Interviewer: The target is an aminoalkylphosphonic acid N-acetyltransferase from Eubacteriales: MLRLCEPTDGLNIWQINCEDLGYEVPLDLCESQLKKVLKNPEHCIFVYECDGQVVGYIHAQRYDVTYANPLVNVLGLAVKKAYRRNGIGGLLLLMVEDWAREIGAEGIRLNSGARRTAAHAFYEAWGYTCRKEQRNYFKSLID

The starting design is a 67-residue minibinder: MEKLYKKLIRAIKRWYKRNKGNPNLKKNLENLLDIFEKDLKKTTDKEEKKELKEVIKFLKEFLKKMQ

Computed backbone of the complex, before any changes:
């Protein structure tokens, strides 16, 4: 079943983050961040539920810059390995496209890691075009 | 708030209009139909059944038009 994400989905989201996206962080960090995100009207999370389990999710946010009309950014899209290639990812993507139109966005942008060739093929099959490549810079502010 | 499956039907219609020449279009819609038919067999909630029946009816009609 397609639905909006709920705060009680934290365990399932955490499992997908660890097992399918490779983000190994504490469960309580995932739960805390999820509760914060769900209270923020600039964010949206859709899930697909099978057999009482969240098997896929998409997380998007409003993306406002001073040099373009409004967009939506996809922060994450994941489907459990056993449920991939069954149309769930595309379904979730269409829901974000509808939400983006509802909030007045003119398009959707996202980054996909350079080596994620299956993800690149997926987005192209759903009508997305690769426009540029970018470097990802990071600096820790923890002393 | 508008029901999510009504929003999905709207999104599918828009996607179809923009992607009529896409060779994967029929396959993508067939995959969605299969998912929803499986969910309908397992769903016990009356409102969820109604929404699933609506989107399944829509997809079946859409797929017929693509032949």
């Amino acid at each position: 079943m397609l639905r909006l994400c709920e705060p009680t989905d934290g365990l399932n989201i955490w499992q997908i983050n660890c097992e399918d996206l490779g983000y190994e962080v504490p469960l309580d960090l995932c739960e805390s961040q999820l509760k914060k995100v769900l209270k923020n009207p600039e964010h949206c999370i859709f899930v697909y539920e099978c057999d009482g389990q969240v098997v896929g999710y998409i997380h998007a946010q409003r993306y406002d810059v001073t040099y373009a009309n409004p967009l939506v950014n996809v922060l994450g899209l994941a489907v459990k390995k056993a449920y991939r290639r069954n149309g769930i990812g595309g379904l979730l993507l269409l829901m974000v496209e509808d939400w983006a139109r509802e909030i007045g966005a003119e398009g959707i942008r996202l980054n996909s890691g350079a080596r994620r060739t299956a993800a690149h093929a997926f987005y192209e099959a759903w009508g997305y075009t690769c426009r540029k490549e970018q470097r990802n810079y990071f600096k820790s502010l923890i002393d | 708030m508008e029901k999510l499956y009504k929003k999905l039907i709207r999104a599918i219609k828009r996607w179809y209009k923009r992607n009529k020449g896409n060779p994967n279009l029929k396959k993508n819609l067939e995959n969605l139909l299969d998912i929803f038919e499986k969910d309908l067999k397992k769903t016990t909630d009356k409102e969820e059944k109604k929404e699933l029946k609506e989107v399944i009816k829509f997809l079946k009609e859409f797929l017929k038009k693509m032949q």

What does the site look like?

Designer: The binder's first two helices cover a hydrophobic patch formed by the target's Leu91, Leu94, Met95 and Trp126. Target Asp98, Arg101 and Glu102 make a charged rim, while target Met1 meets the binder's third helix. All structures and binding effects here are computed estimates that experiments would have to confirm.

Interviewer: Each candidate is compared with its parent, the best design so far. Take K7N and R18W. Lys7 forms a salt bridge with target Glu102, and Arg18 sits near the like-charged target Arg101. Do these changes weaken predicted binding?

Designer: No, it is about unchanged, so the parent stays. Both new residues only graze the target. Losing an attraction may offset relieving a repulsion.

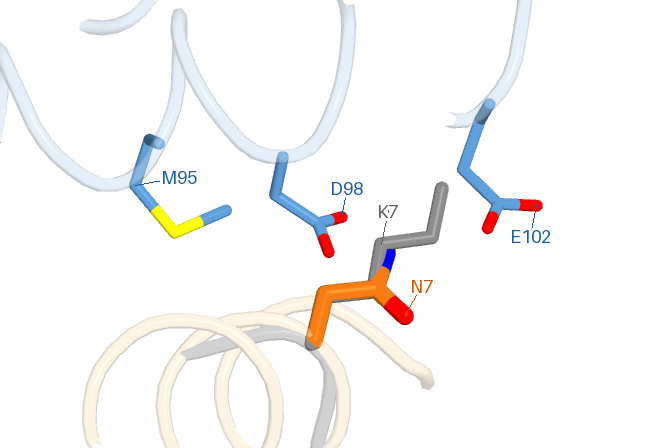
K7N beside target Met95, Asp98 and Glu102, with the old side chain gray, the new one orange and target residues blue. In every panel, a dashed line is a polar contact in that particular model; a bond that most other predictions lack is treated as absent in the text.

Interviewer: Arg10 bridges to target Asp98 and Glu102, while Asn24 brushes target Ala125. Is R10E with N24R an upgrade?

Designer: No, a predicted downgrade. Neither new residue holds a contact. The likely cost is putting a negative charge beside two acids, though N24R may contribute.

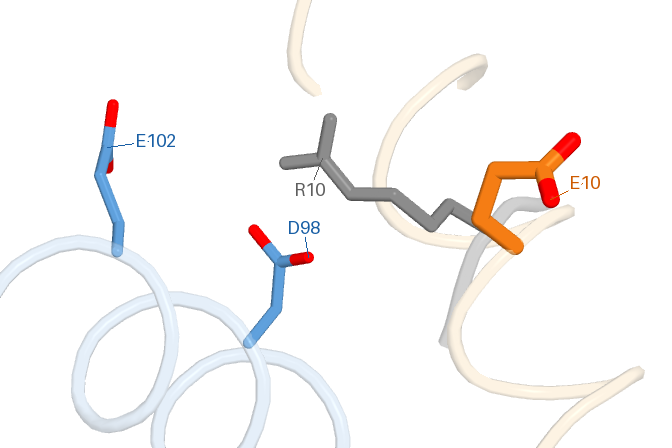
R10E with target Asp98 and Glu102.

Interviewer: Leu32 in helix 2 rests on target Leu91, and Leu52 in helix 3 on target Met1. After L32F and L52Y, does predicted binding go down?

Designer: No, it stays level, and neither is kept. Phe32 adds target Gly87, Leu94 and Trp126, and Tyr52 retains Met1. However, binder Tyr5 loses target Met1 and Leu2, perhaps cancelling the gain.

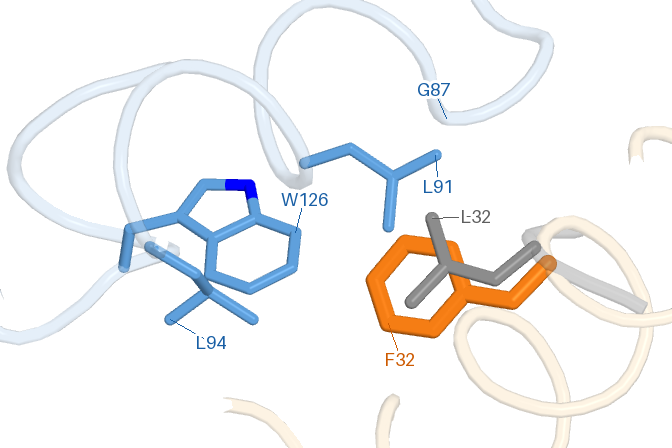
L32F with target Gly87, Leu91, Leu94 and Trp126.

Interviewer: Consider L4F, K7N, R14E and L32P. Binder Leu4 touches target Leu2, Arg3 and Met95. Lys7 and Arg14 pair with the target's acids, and Leu32 meets its Leu91. Does this compromise binding?

Designer: No, it is predicted to match the parent, which stays. Phe4 reaches target Leu4 and Phe46, and Pro32 still meets Leu91. Better packing and less repulsion from target Arg101 may balance the lost salt bridges and proline's usual strain on a helix.

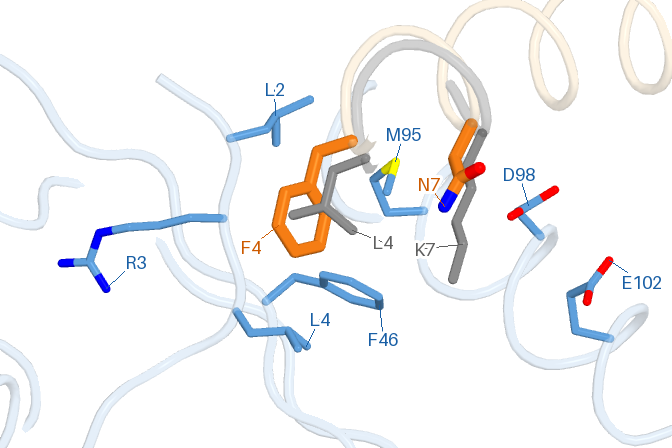
L4F and K7N with target Arg3, Leu4, Phe46, Met95 and Glu102.

Interviewer: Asn19, in a loop, skims target Gly127, and Asn24 in helix 2 skims target Ala125. Will N19F and N24H let the binder engage more strongly?

Designer: Yes, more strongly in the predictions, and this becomes the parent. Phe19 settles against Gly127 and His24 against Ala125. Binder Leu25 also gains target Trp126, and Asn31 hydrogen-bonds to the target's Arg85 backbone. The rings probably fill out this edge, though their contributions can't be separated.

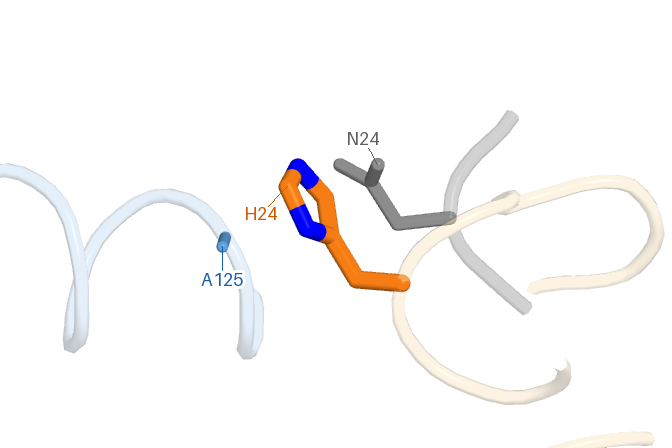
N24H with target Ala125.

Interviewer: Now L4Y, K7R, I12S and N31K. Leu4 lies against target Met95, Lys7 pairs with target Glu102, Ile12 grazes target Leu94, and Asn31 has that backbone bond. Do they make a weaker binder?

Designer: Yes, far weaker by prediction, with no reliable bound arrangement. Serine in place of hydrophobic Ile12 might destabilize the binder's fold, but no single change can be blamed.

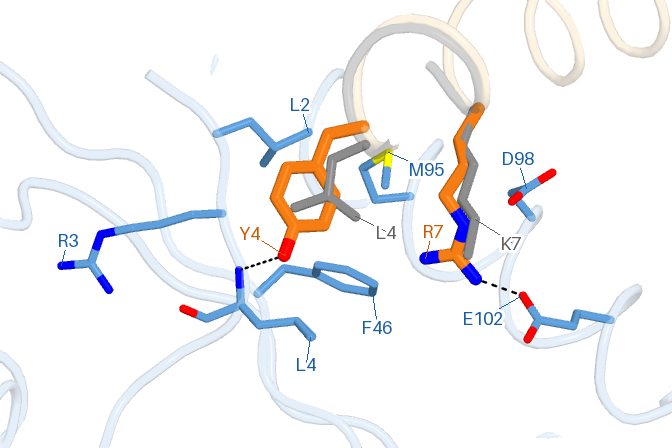
L4Y and K7R with target Leu2, Phe46, Met95 and Glu102.

Interviewer: Leu8 covers target Leu91, Leu94 and Met95, and Phe36 touches target Tyr48 and Leu91. Arg10 holds the acids, while Lys27 has no lasting contact. Is combining L8F, R10F, K27R and F36Y an upgrade?

Designer: No, a large predicted downgrade, and the binder can't be placed with confidence. Crowding the central patch while removing salt bridges is a plausible cause.

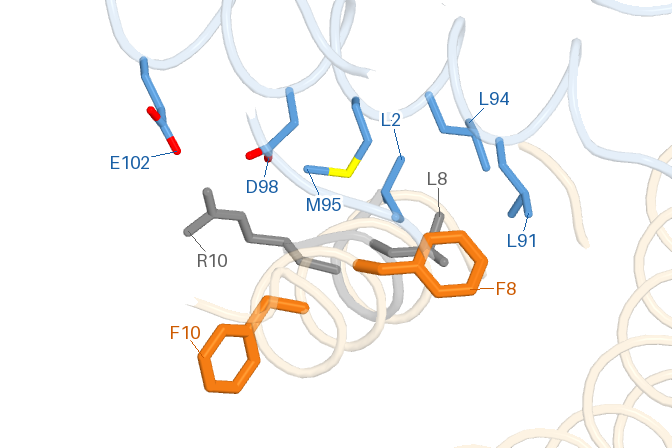
L8F and R10F with target Leu91, Leu94, Met95, Asp98 and Glu102.

Interviewer: Ile12 grazes the target's Leu94, Phe19 meets its Gly127, Leu32 its Gly87 and Leu91, and Glu48 its Met1. After I12A, F19L, L32E and E48R, does binding go down?

Designer: Yes, predicted binding falls sharply, and no convincing complex forms. Burying glutamate against the hydrophobic patch is probably costly, and shrinking Ile12 may add to that.

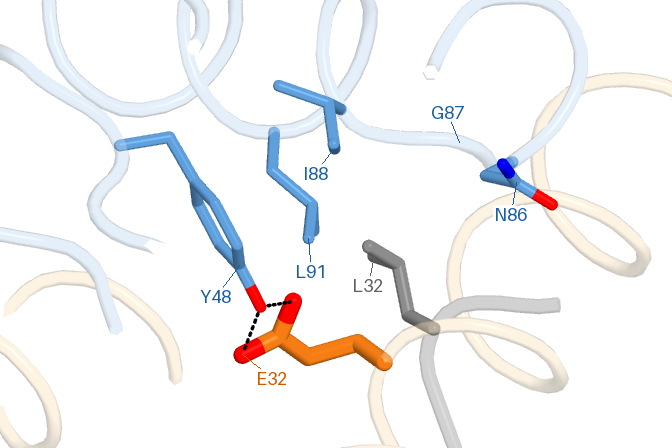
L32E with target Tyr48, Gly87, Ile88 and Leu91.

Interviewer: Take R10K, N22V, F36S and L52G. Arg10 bridges both acids, Asn22 bonds to the target's Ala125 backbone, Phe36 meets its Tyr48 and Leu91, and Leu52 its Met1. Does this compromise binding?

Designer: Yes, severely, as modelled. Lys10 keeps only target Asp98, the other new residues hardly reach their partners, and binder Tyr5 loses its contacts. The losses probably accumulate.

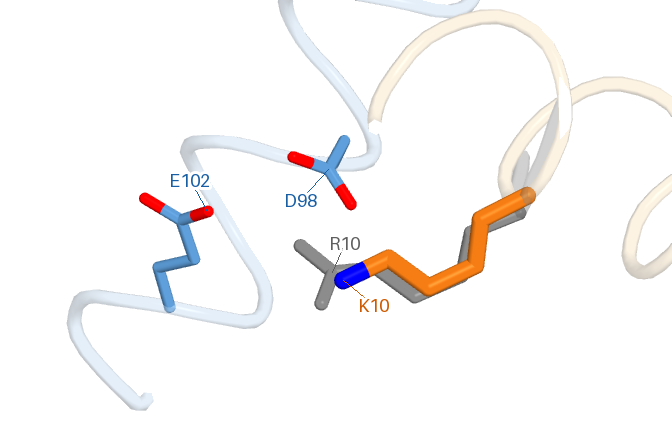
R10K with target Asp98 and Glu102.

Interviewer: Tyr5 touches target Met1 and Leu2, Ala11 faces target Leu94, and Leu8 and Leu32 share target Leu91. Will Y5L, L8Y, A11R and L32F let the binder engage more strongly?

Designer: No, far less strongly by prediction, leaving no trustworthy placement. L32F is tolerated in an earlier candidate, so suspicion falls more on the bulky, polar Tyr8 and Arg11 over the hydrophobic patch.

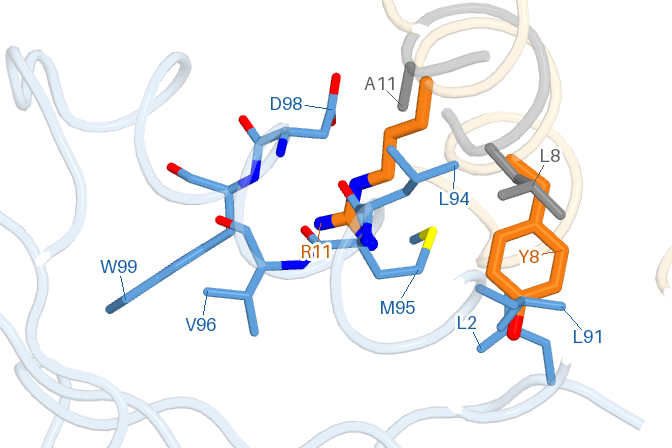
L8Y and A11R laid onto the parent's pose, with target Leu91, Leu94, Met95 and Asp98.

Interviewer: Ile12 only brushes target Leu94, and Leu52 leans on target Met1. Do I12V and L52V make a weaker binder?

Designer: Yes, it is predicted to be weaker. Val12 still brushes Leu94, but Val52 scarcely reaches Met1, and binder Leu25, Asn31 and Phe36 lose contacts. Shorter side chains may loosen the packing that positions the helices.

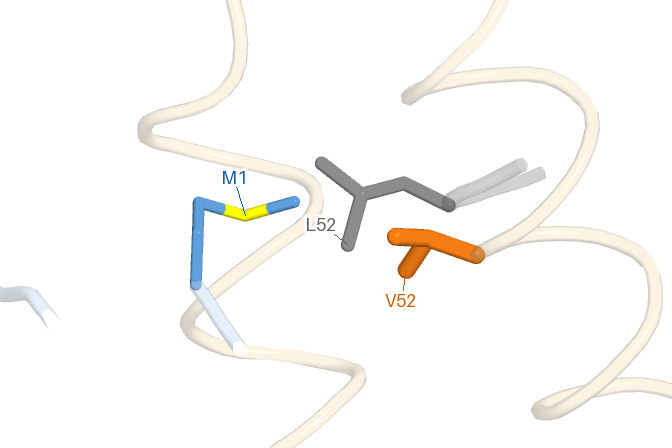
L52V with target Met1.

Interviewer: Binder Leu4 sits against target Leu2, Arg3 and Met95, and Ala11 against target Leu94. Is L4W with A11V an upgrade?

Designer: No, a large computed downgrade. Trp4 trades those partners for target Met1, Val11 touches target Leu94 and Asp98, and binder Tyr5 disengages. Either replacement may be too bulky for helix 1 to seat well.

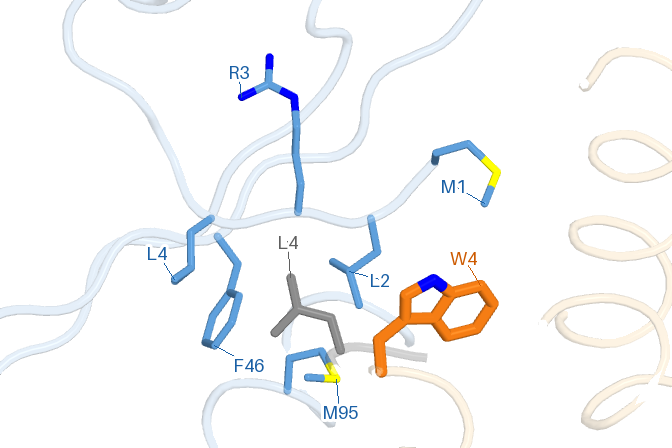
L4W with target Met1, Leu2, Arg3, Phe46 and Met95.

Interviewer: Lys7 pairs with the target's Glu102 and Arg14 with its Asp98. Asn31 meets its Arg85 and Asn86, and Leu32 its Gly87 and Leu91. After K7R, R14D, N31Y and L32V, does binding go down?

Designer: Yes, predicted binding drops a long way. Yet Arg7 bridges both acids, Asp14 pairs with target Arg101, and Tyr31 and Val32 keep their neighbours. Position 14 loses Asp98 and binder Arg10 loses Glu102, but the contacts don't explain so large a fall.

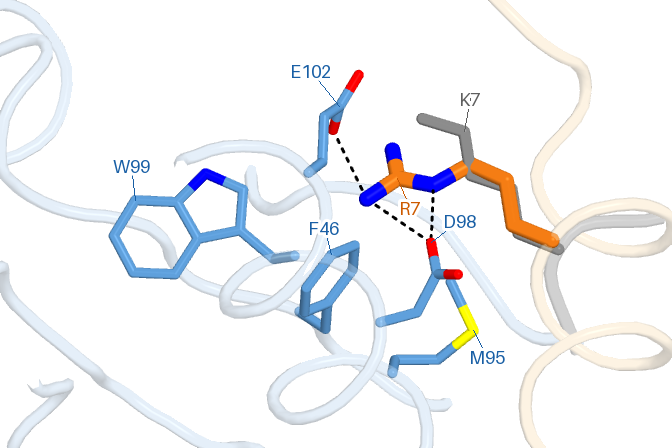
K7R with target Met95, Asp98 and Glu102.

Interviewer: Tyr5 hydrogen-bonds to the target's Leu2 backbone. Trp15 lies on target Leu94 and Trp126, bonding to the latter's backbone. Do Y5I and W15Y compromise binding?

Designer: Yes, in the predictions they do. Ile5 has no stable contact, and Tyr15 keeps the packing without the bond. Binder Leu8, Asn22 and Leu25 also lose contacts, suggesting a wider shift in fit.

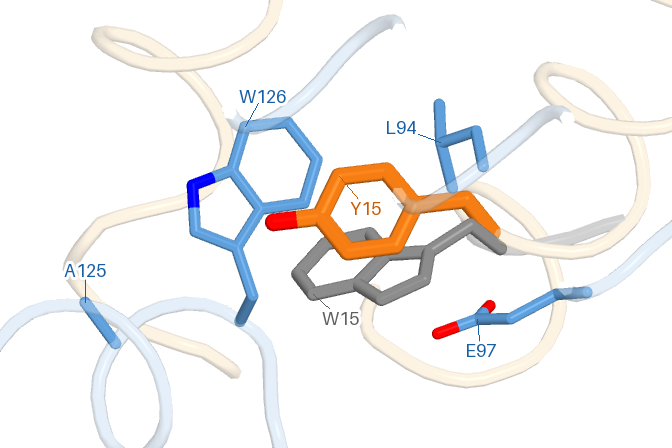
W15Y with target Leu94, Glu97, Ala125 and Trp126.

Interviewer: Consider W15F, F19Q, N31L and E48V. Trp15 meets the target's Leu94 and Trp126, Phe19 its Gly127, Asn31 its Arg85 and Asn86, and Glu48 its Met1. Will the binder engage more strongly?

Designer: Yes, more strongly as modelled, making this the parent. Phe15 keeps both partners, Leu31 lies on target Asn86 and Gly87, and Gln19 and Val48 make only glancing contact. Binder Tyr5 lets go, but binder Leu4 gains target Phe46, Leu32 gains target Trp126, and Asn28 bonds to the target's Ala125 backbone. Better overall seating may outweigh the lost hydrogen bonds.

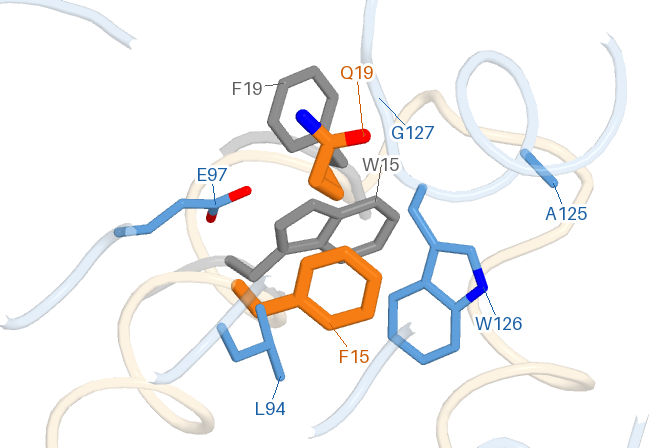
W15F and F19Q with target Leu94, Ala125, Trp126 and Gly127.

Interviewer: Tyr5 now just skims target Met1 and Leu2, and Glu37 has no regular target partner. Do Y5F and E37Q make a weaker binder?

Designer: No, predicted binding is about unchanged, and the parent stays. Phe5 rests on Met1 and Gln37 remains free, so that added packing seems to matter little.

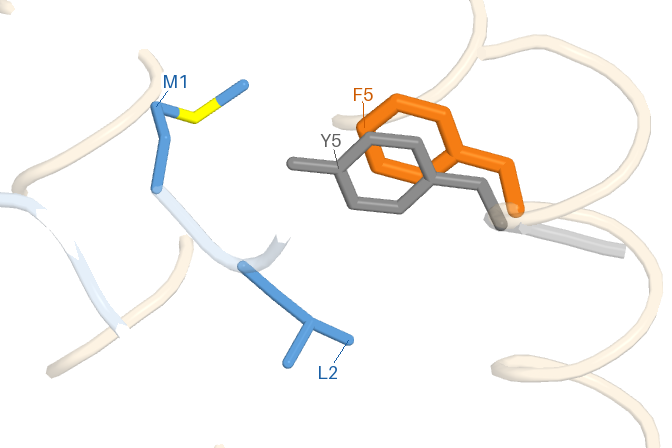
Y5F with target Met1 and Leu2.

Interviewer: Which design comes out best?

Designer: The one carrying W15F, N19Q, N24H, N31L and E48V relative to the start. It has a confidently modelled interface and far better predicted binding than the starting design: MEKLYKKLIRAIKRFYKRQKGNPHLKKNLELLLDIFEKDLKKTTDKEVKKELKEVIKFLKEFLKKMQ

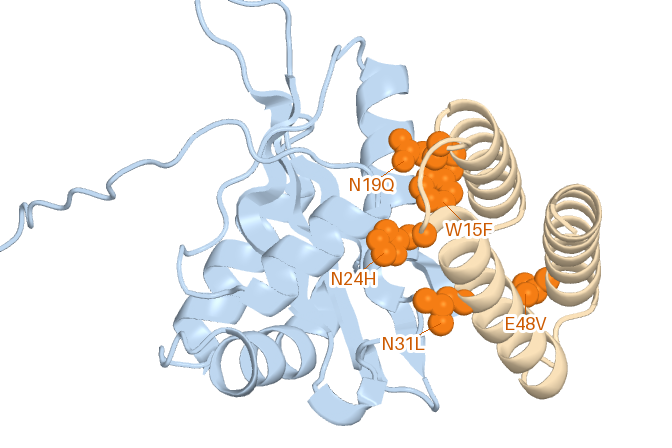
The final complex, with the target pale blue, the binder pale orange and side chains that differ from the start as orange spheres.

Interviewer: So what does this target want from a binder?

Designer: The predictions favor a snug hydrophobic face: binder Leu4, Leu8, a small Ala11 and aromatic Phe15 on helix 1, with Leu31, Leu32, Ile35 and Phe36 on helix 2. They favor positive charge toward target Asp98 and Glu102, especially binder Arg10, while Lys7 and Arg14 look more replaceable.

At the edges, binder Asn22, His24 and Asn28 hold target Ala125. Binder Asp39 and Lys42 meet target Tyr48 and Asp51, though neither is varied, and Leu52 reaches target Met1.

Because the changes come in groups, the warnings are inferences. Avoid an acid at binder position 10 or 32, extra bulk at 8 and 11, tryptophan at 4, and smaller side chains at 12, 36 and 52.